Minibinder variants against a DUF1801 domain-containing protein

The target was a DUF1801 domain-containing protein from a Flavobacteriales bacterium.

Target sequence: MDHLVHCPHRTGPSKGKDTMNGSRTVTDRFSSAVNDLLERNQHPLRKVIDLLRAIILGSHGSIVEGVKWNAASFRTTDWFATLNGPKQTKQPMIILHAGAKAKGKSLKGRIADPDGLLVWLGNERAKIILKDQQAIQADREALRAIIQAWVEVC

Starting minibinder sequence: PLNIKGYTAEELSEIRLRQQDKILDEIEKKNPGFTEERMDEIEGVFMFGLVEYADEVKKLLKAQQQ

Co-folded model of the target and the binder:
């Protein structure tokens, strides 16, 4: 008695789920806690925040997302990037940092920024302000390069 | 003229960051019953407050240099 071998009646989800293996989507790495935070806050920039989450996570395989400082935040060994908090509703923003406390690092001048996206707040903190989804897409590769550099020197 | 005696916006932000570290340590010391979540929320207020401060100071300094 052989097992029943049938065509899958609906192999339709193959495209969405199959791509996880060879070209794993970054949204699989989205933290459920961050998703819950953004949903509870009803953040008006949710769509562009999700785009930035994907760009940051896709910039380096060691990056892990979580909730820190009441916002989507990203770490390797230590926290290094934080997106809009619940009250920062005007423009998409990436804060790049070296954690909650000053560590005496001198990151300014060690991060290549040929497009001038970084606004330095000191030697170990900077921000990137983006206008909208179109600007984020236009700057995608520059953002990726900055994130990779930050992870490697931080 | 600026009344900020020889400080750049970045230097003022760095001074504020160091002061925030001391203030956060004092808040945690004086409020041992605060949860980690509560302290994280407070740290977040300071994190984003520093960004707003630095941005406003930089705008004011640039406006006066012209």
């Amino acid at each position: 008695m052989d097992h029943l071998v049938h065509c899958p009646h609906r192999t339709g989800p193959s495209k969405g789920k199959d791509t996880m293996n060879g070209s794993r989507t970054v949204t699989d790495r989205f933290s459920s806690a961050v998703n819950d935070l953004l949903e509870r806050n009803q953040h008006p920039l949710r769509k562009v925040i999700d785009l930035l989450r994907a760009i940051i996570l896709g910039s380096h395989g060691s990056i892990v997302e979580g909730v820190k400082w009441n916002a989507a935040s990203f770490r390797t060994t230590d926290w290094f990037a934080t997106l809009n908090g619940p009250k920062q509703t005007k423009q998409p923003m990436i804060i790049l940092h070296a954690g909650a406390k000053a560590k005496g690092k001198s990151l300014k001048g060690r991060i290549a920024d040929p497009d001038g996206l970084l606004v330095w707040l000191g030697n170990e903190r900077a921000k990137i302000i983006l206008k909208d989804q179109q600007a984020i897409q236009a700057d995608r590769e520059a953002l990726r390069a900055i994130i990779q550099a930050w992870v490697e020197v931080c | 003229p600026l009344n900020i005696k020889g400080y750049t916006a970045e230097e003022l932000s760095e001074i504020r960051l160091r002061q925030q570290d001391k203030i956060l340590d004092e808040i945690e010391k004086k409020n041992p019953g605060f949860t980690e979540e509560r302290m994280d929320e407070i740290e977040g207020v300071f994190m984003f407050g520093l960004v707003e401060y630095a941005d406003e100071v930089k705008k004011l300094l640039k406006a006066q240099q012209q």

The structures and binding changes described for each variant were computed predictions, not measurements.

The first variant, Leu17Ile in the binder's first helix, increased predicted affinity greatly over the starting design and became the current lead. Leu17 had rested against target Ala102 and Arg125, whereas isoleucine kept only Arg125. Elsewhere, binder Asp21 gained a salt bridge to that arginine, binder Glu43 and Leu50 settled against target Trp69 and Leu121 respectively, and binder Met47 left target His97. The β-branched side chain may have let both helices seat better.

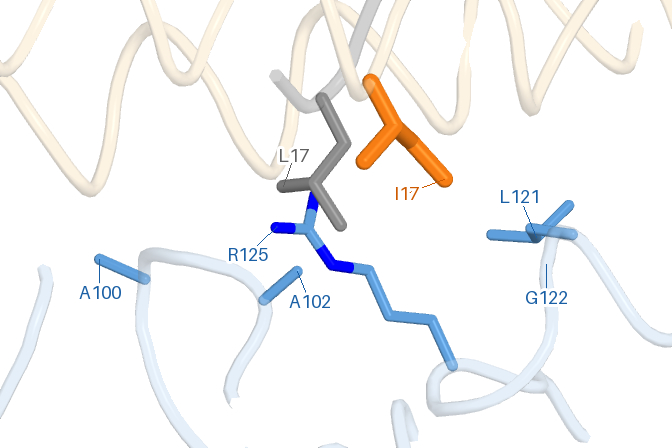
Leu17Ile near target Ala102, Leu121 and Arg125, with the old side chain in gray, the new one in orange and target residues in blue. Throughout, dashed lines are the polar contacts of just the one model drawn; the description keeps to bonds found in a majority of the models.

With Ile17Trp + Asp21Asn + Lys58Ala, computed binding went down relative to the current lead. The tryptophan spread across target Lys101, Ala102, Glu124 and Arg125 and hydrogen-bonded to the Ala100 backbone. Binder Asn21, however, lost the aspartate's salt bridge to target Arg125 and its hydrogen bond to the Ala102 backbone, while Ala58 in the second helix gave up a faint contact with target Val119. Binder Leu24 and Glu28 also lost target Lys101, so the indole's gains may have cost the neighbouring polar contacts.

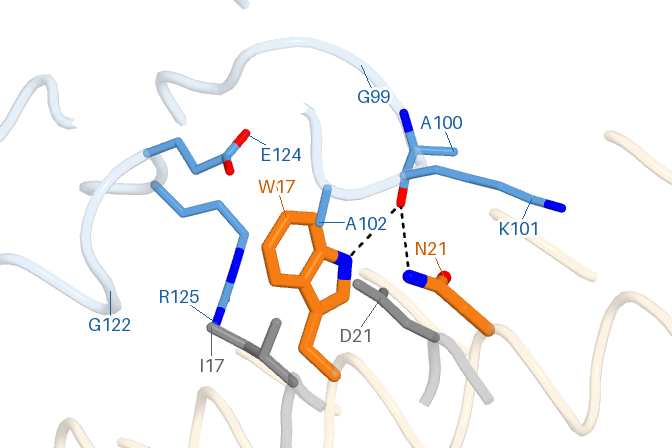
Ile17Trp + Asp21Asn beside target Ala100, Lys101, Ala102, Glu124 and Arg125.

Ser13Pro + Leu24Phe + Lys58Arg was strongly disfavored by the calculation. Arg58 reached target Val119 and the Trp120 backbone, and Pro13 lay against target Leu121 as serine had. Phe24 lost the leucine's contact with target Lys101, and the salt bridges from binder Asp21 and Glu28 disappeared. Proline could have distorted the first helix, but its effect was not separated from that of the other mutations.

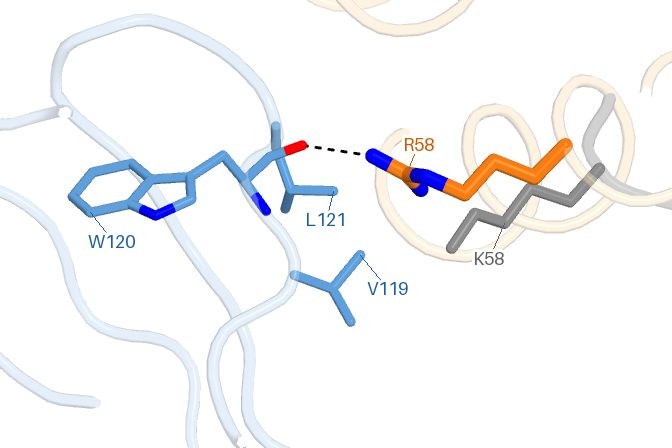
Lys58Arg with target Val119, Trp120 and Leu121.

The predicted effect of Leu24Lys + Lys58Thr + Gln64Asn was negative. None of the new side chains held a stable contact with the target, although Gln64 had not done so either. The packing of Leu24 against target Lys101 was gone, and binder Asp21 let go of target Lys101, Ala102 and Arg125. A positive charge placed near a target lysine may have pushed that loop away.

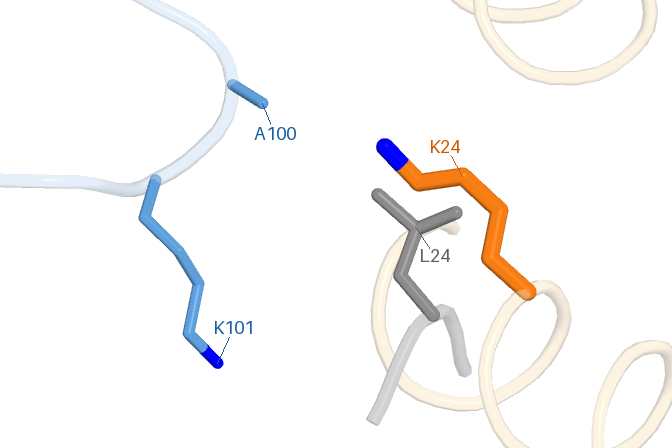
Leu24Lys near target Ala100 and Lys101.

Leu24Asp alone made computed binding go down sharply. Despite its opposite charge, the aspartate did not pair with target Lys101, against which the leucine had packed. Salt bridges from binder Glu28 to that lysine and from binder Asp21 to target Arg125 were lost, and new contacts with target Asn70 and Leu121 did not compensate. This suggested that position 24 served best as an aliphatic support for the lysine's hydrocarbon stem.

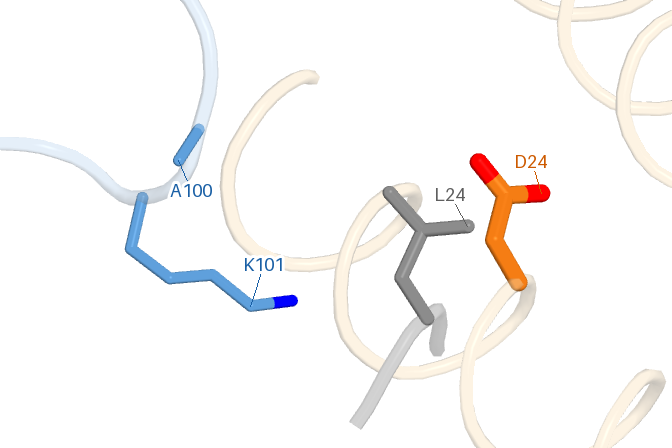
Leu24Asp near target Ala100 and Lys101.

Ser13Ala left predicted affinity essentially unchanged and was not adopted. Serine, in the first helix, had packed against target Leu121. Alanine made no lasting contact, and binder Leu50 also drew back from that leucine. Neither the hydroxyl nor this packing appeared to matter much in that setting.

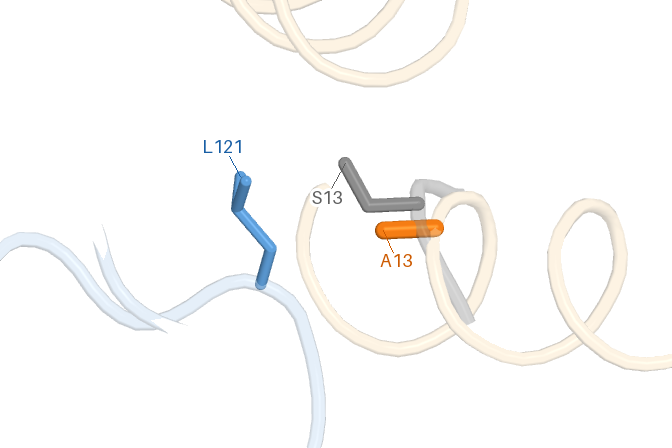
Ser13Ala next to target Leu121.

The variant Ile17Ser + Phe48Ser + Asp55Lys was expected to be a much weaker binder. It could not be placed reliably on the target, so its contacts could not be read. In the current lead, Ile17 lay against target Arg125, Phe48 in the second helix covered target Asn84, Gly85, Gln88, Met93 and Ile95, and Asp55 paired with target Lys127. Stripping out hydrophobic bulk while reversing a charge plausibly removed too much at once.

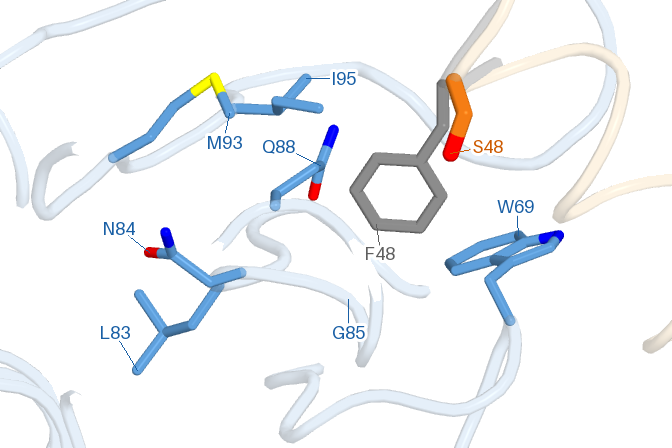
Phe48Ser among target Trp69, Asn84, Gly85, Gln88, Met93 and Ile95.

For Tyr7Lys + Ser13Ala + Ala54Val, computed binding went up, and all three mutations joined Leu17Ile in the current lead. Ala54 in the second helix had only grazed target Leu121, while valine packed against it. Ala13 lightly brushed target Leu121 and Gly122, and binder loop position 7 stayed off the interface. Binder Glu14 and Met47 gained packing with target Asn123 and His97 respectively, although the salt bridge from binder Asp21 to target Arg125 was lost. Better hydrophobic filling by valine was a likely contributor, but it was not tested alone.

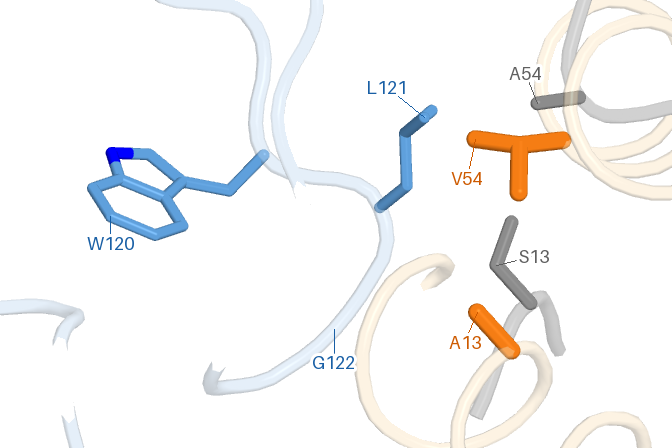
Ser13Ala + Ala54Val around target Trp120, Leu121 and Gly122.

Asp40Thr + Phe48Trp + Asp55Pro, all in the second helix, had a strongly negative predicted effect. Replacing the aspartates removed their salt bridges to target Lys68 and Lys127, and binder Glu43 lost its polar links to target Lys68 and Trp69. Trp48 reached target Thr82, Leu83, Asn84 and the Trp69 backbone but left Met93. The larger ring's wider reach apparently could not offset the lost charge pairs and a proline within the helix.

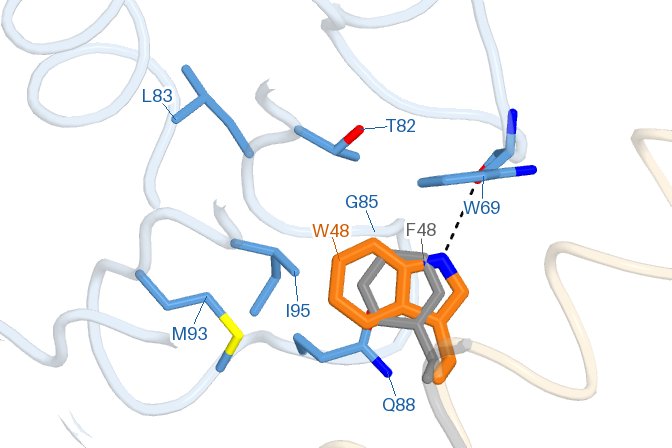
Phe48Trp among target Trp69, Thr82, Leu83, Gln88, Met93 and Ile95.

Predicted affinity decreased steeply with Asp21Glu + Gly44Trp + Val54Phe. Glu21 still lay against target Lys101 but lacked the shorter aspartate's hydrogen bond to the Ala102 backbone. Where Gly44 had just brushed target Trp69, tryptophan packed against it and against Asn70 and Lys87. Binder Phe54 extended from target Leu121 to Val119 and Lys127. Binder Leu24 lost target Lys101 and binder Glu43 lost its salt bridge to target Lys68, suggesting that the added bulk shifted the binder.

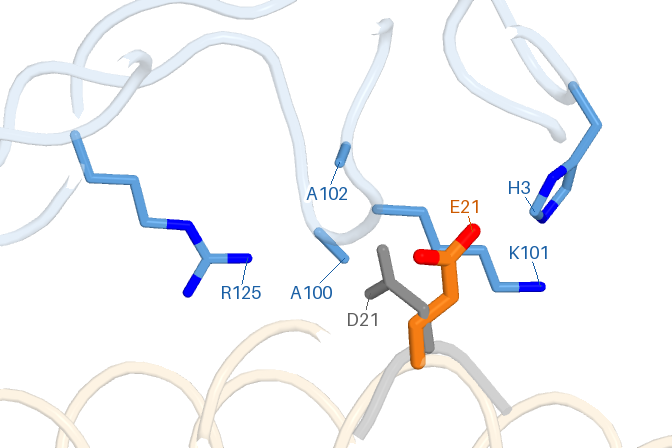
Asp21Glu with target Ala100, Lys101, Ala102 and Arg125.

Ile17Thr + Phe34Ile + Tyr53Phe was heavily disfavored by the calculation. Threonine exchanged the isoleucine's packing against target Arg125 for a hydrogen bond to it. Binder positions 34, in the connecting loop, and 53, in the second helix, had no persistent target contact before or after. Nonpolar contact with the arginine may have been worth more than the hydrogen bond, or the other mutations may have disturbed the binder's own fold.

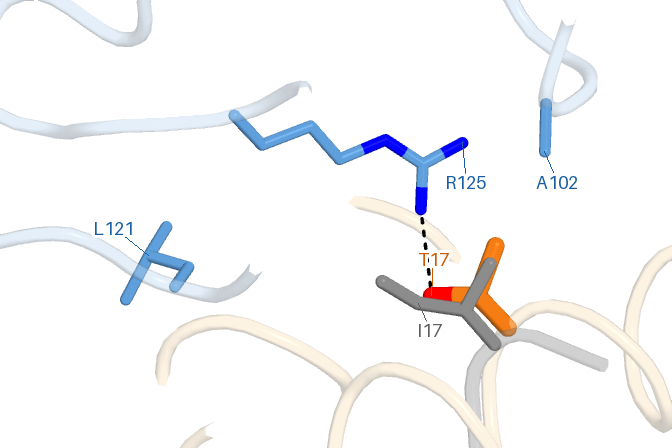
Ile17Thr with target Ala102, Leu121 and Arg125.

Glu10Val + Ile27Val + Leu61Lys had a positive predicted effect, and the set was carried into the current lead. Glu10, early in the first helix, had packed against target Lys108 and Trp120 and formed a salt bridge with the lysine. Valine gave up the charge pair, kept the packing and added target Gly122, while binder Ala13 closed onto target Leu121. A compact nonpolar residue may have let this end of the helix sit closer. Binder positions 27 and 61 remained off the interface, though indirect contributions could not be excluded.

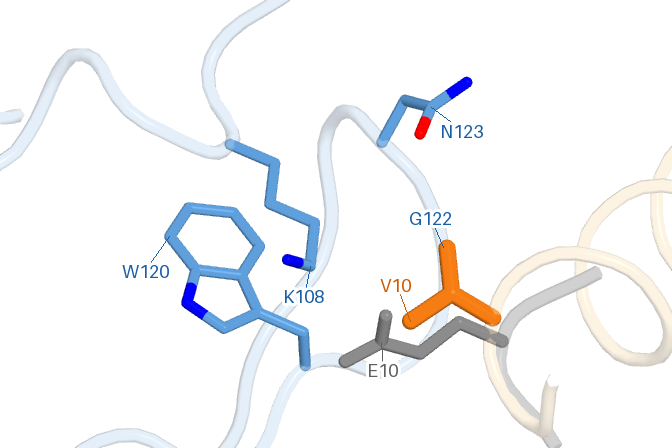
Glu10Val beside target Lys108, Trp120, Gly122 and Asn123.

The single mutation Glu43Val decreased predicted affinity. Valine preserved the packing of this second-helix position against target Trp69 and Ala100, but could form neither the glutamate's salt bridge to Lys68 nor its hydrogen bond to Trp69. Binder Asp40 also lost its hydrogen bond to the target Trp69 backbone, and binder Met47 left target Arg125. Binder Glu36 picked up a salt bridge to target Lys68 without making up the difference, which suggested that the carboxylate's exact placement mattered.

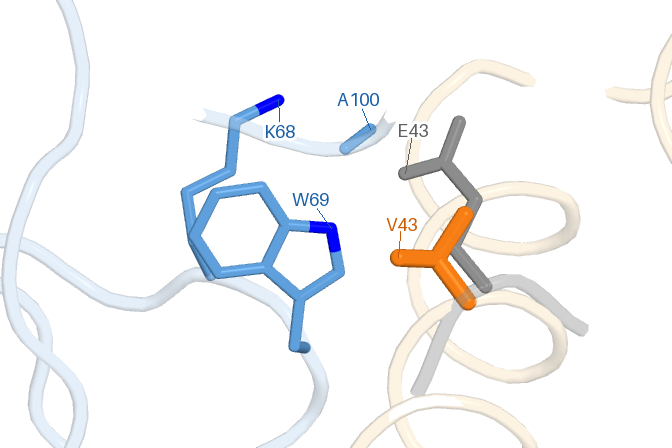
Glu43Val with target Lys68, Trp69 and Ala100.

Val10Gln + Glu14Asn + Phe48Ser was expected to be a weaker binder than the current lead. Gln10 left target Trp120 and hydrogen-bonded to Asn123 and the Gly122 backbone. Binder Asn14 only skimmed that loop, where glutamate had packed and bonded to the backbone. Ser48 kept just a slight contact with target Gln88, abandoning Gly85, Met93 and Ile95, and binder Val51 came off Ile95 too. Uncovering this hydrophobic patch on the target's strands was a plausible cause, though not an isolated one.

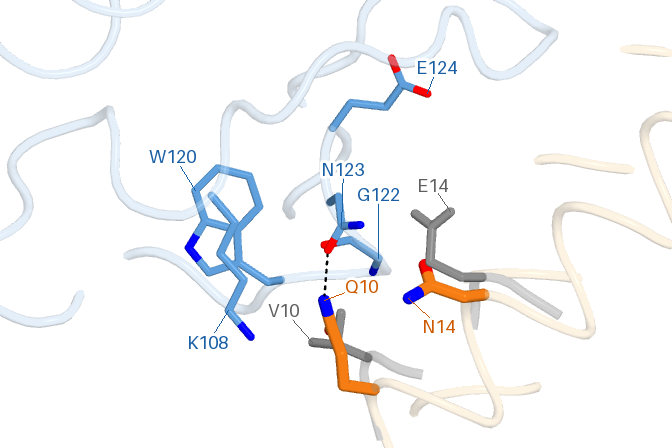
Val10Gln + Glu14Asn near target Lys108, Trp120, Gly122 and Asn123.

With Phe48Ile + Leu50Met + Lys58Phe, computed binding went down by a large margin. Of the phenylalanine's target partners, Ile48 retained only Gln88. Met50 packed against target Leu121, which leucine had barely reached, and Phe58 lost the lysine's marginal contact with target Val119. Binder Val10 and Leu24 also separated from target Lys108 and Lys101 respectively. Hydrophobicity alone seemed insufficient at position 48, where the ring's reach probably counted as well.

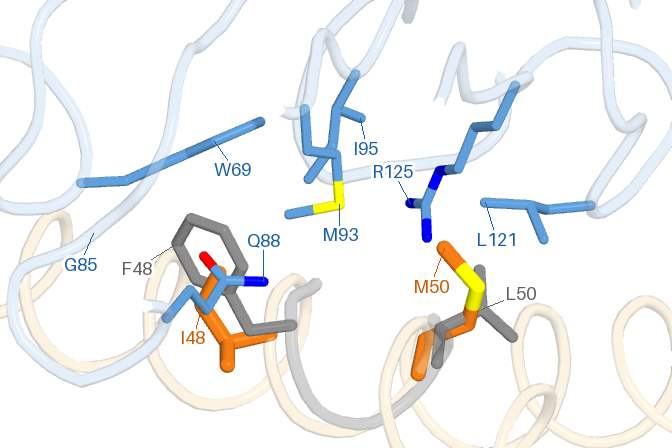
Phe48Ile + Leu50Met with target Gln88, Met93, Ile95, Leu121 and Arg125.

The calculation strongly disfavored Ala13Ser + Glu14Thr + Ile17Trp. Ser13 loosened from target Leu121, and Thr14 lost the glutamate's hold on target Gly122 and Asn123. Trp17 again extended beyond target Arg125 to Lys101, Ala102 and Glu124. Although binder Asp21 was retained this time, its hydrogen bond to the target Ala102 backbone still vanished, as did the contact of binder Leu24 with target Lys101. Both Trp17 variants were thus consistent with the indole crowding that loop.

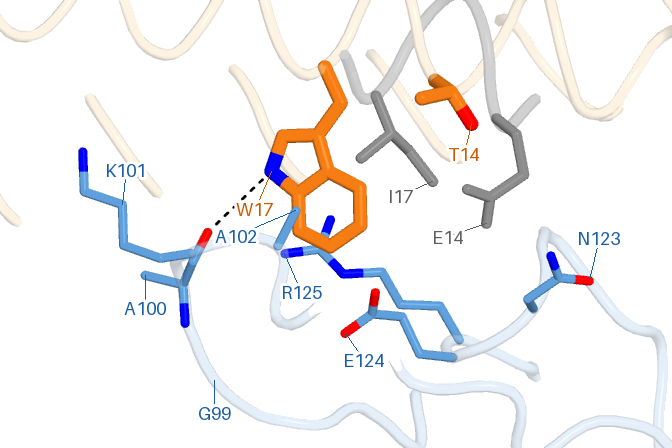
Glu14Thr + Ile17Trp near target Lys101, Ala102, Asn123, Glu124 and Arg125.

The predicted effect of Tyr53Phe + Lys58Thr + Gln66Leu was about neutral, and the current lead was kept. Binder position 53 and the terminal position 66 stayed clear of the target, and Thr58 gave up only a glancing contact with target Val119. This tolerance suggested that Tyr53Phe and Lys58Thr had not been the main liabilities in the earlier variants containing them.

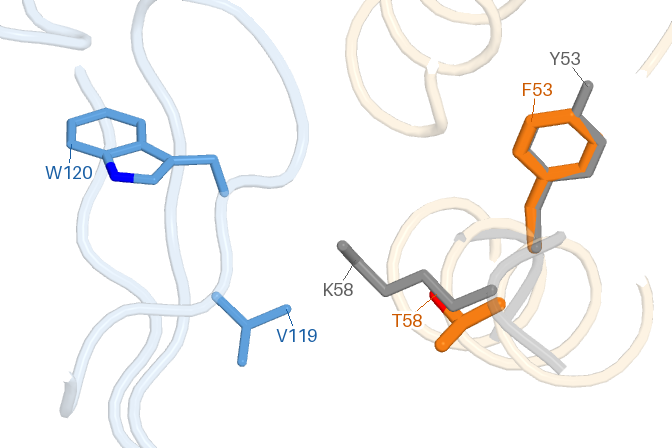
Tyr53Phe + Lys58Thr with target Val119 and Trp120.

Val10Leu + Leu50Gln + Val54Phe decreased predicted affinity greatly. Leu10 traded target Trp120 for Leu121 while keeping Lys108 and Gly122. Binder Gln50, like the leucine before it, only brushed target Leu121 and Arg125. Phe54 added target Val119 to the valine's contact with Leu121, but binder Ala13 lost its packing there. Larger side chains may have overfilled the space around target Leu121, in keeping with the earlier Phe54 variant.

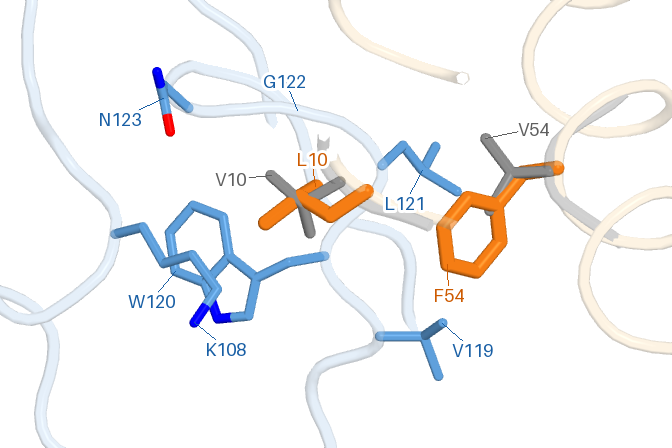
Val10Leu + Val54Phe around target Lys108, Val119, Trp120, Leu121 and Gly122.

The best design overall carried Tyr7Lys + Glu10Val + Ser13Ala + Leu17Ile + Ile27Val + Ala54Val + Leu61Lys. Its interface was predicted with confidence, and it was expected to be a much stronger binder than the starting design.

Final sequence: PLNIKGKTAVELAEIRIRQQDKILDEVEKKNPGFTEERMDEIEGVFMFGLVEYVDEVKKLKKAQQQ

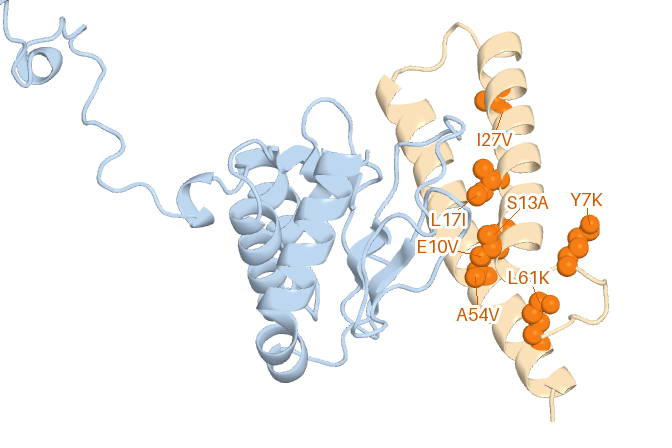
The whole final complex, with the target in pale blue, the binder in pale orange and side chains that differ from the start as orange spheres.

On the binder's first helix, the predictions favored modest aliphatic side chains against the stems of the target's basic residues: Ile17 on Arg125, Leu24 on Lys101 and, less certainly, Val10 on Lys108 and neighbouring Trp120. Acidic residues completed this face, with binder Glu14 and Asp21 bonding to the target backbone at Asn123 and Ala102, and binder Asp25 and Glu28 pairing with target Lys101.

On the second helix, the predictions favored carboxylates at positions 40 and 43 for target Lys68 and Trp69, and at 55 for target Lys127. Between them, binder Met47, Phe48 and Val51 covered the patch around target Ile95, and binder Val54 met target Leu121. Single mutations supported Ile17, Leu24 and Glu43 directly, while the other preferences rested on combined mutations or on contacts alone.

The calculation disfavored a charge at binder position 24 and loss of the carboxylate at 43. It also disfavored every combination that replaced Phe48, put proline in a helix, placed serine or threonine at 17, or introduced a large aromatic residue at 17, 44 or 54, even when the new ring touched more of the target.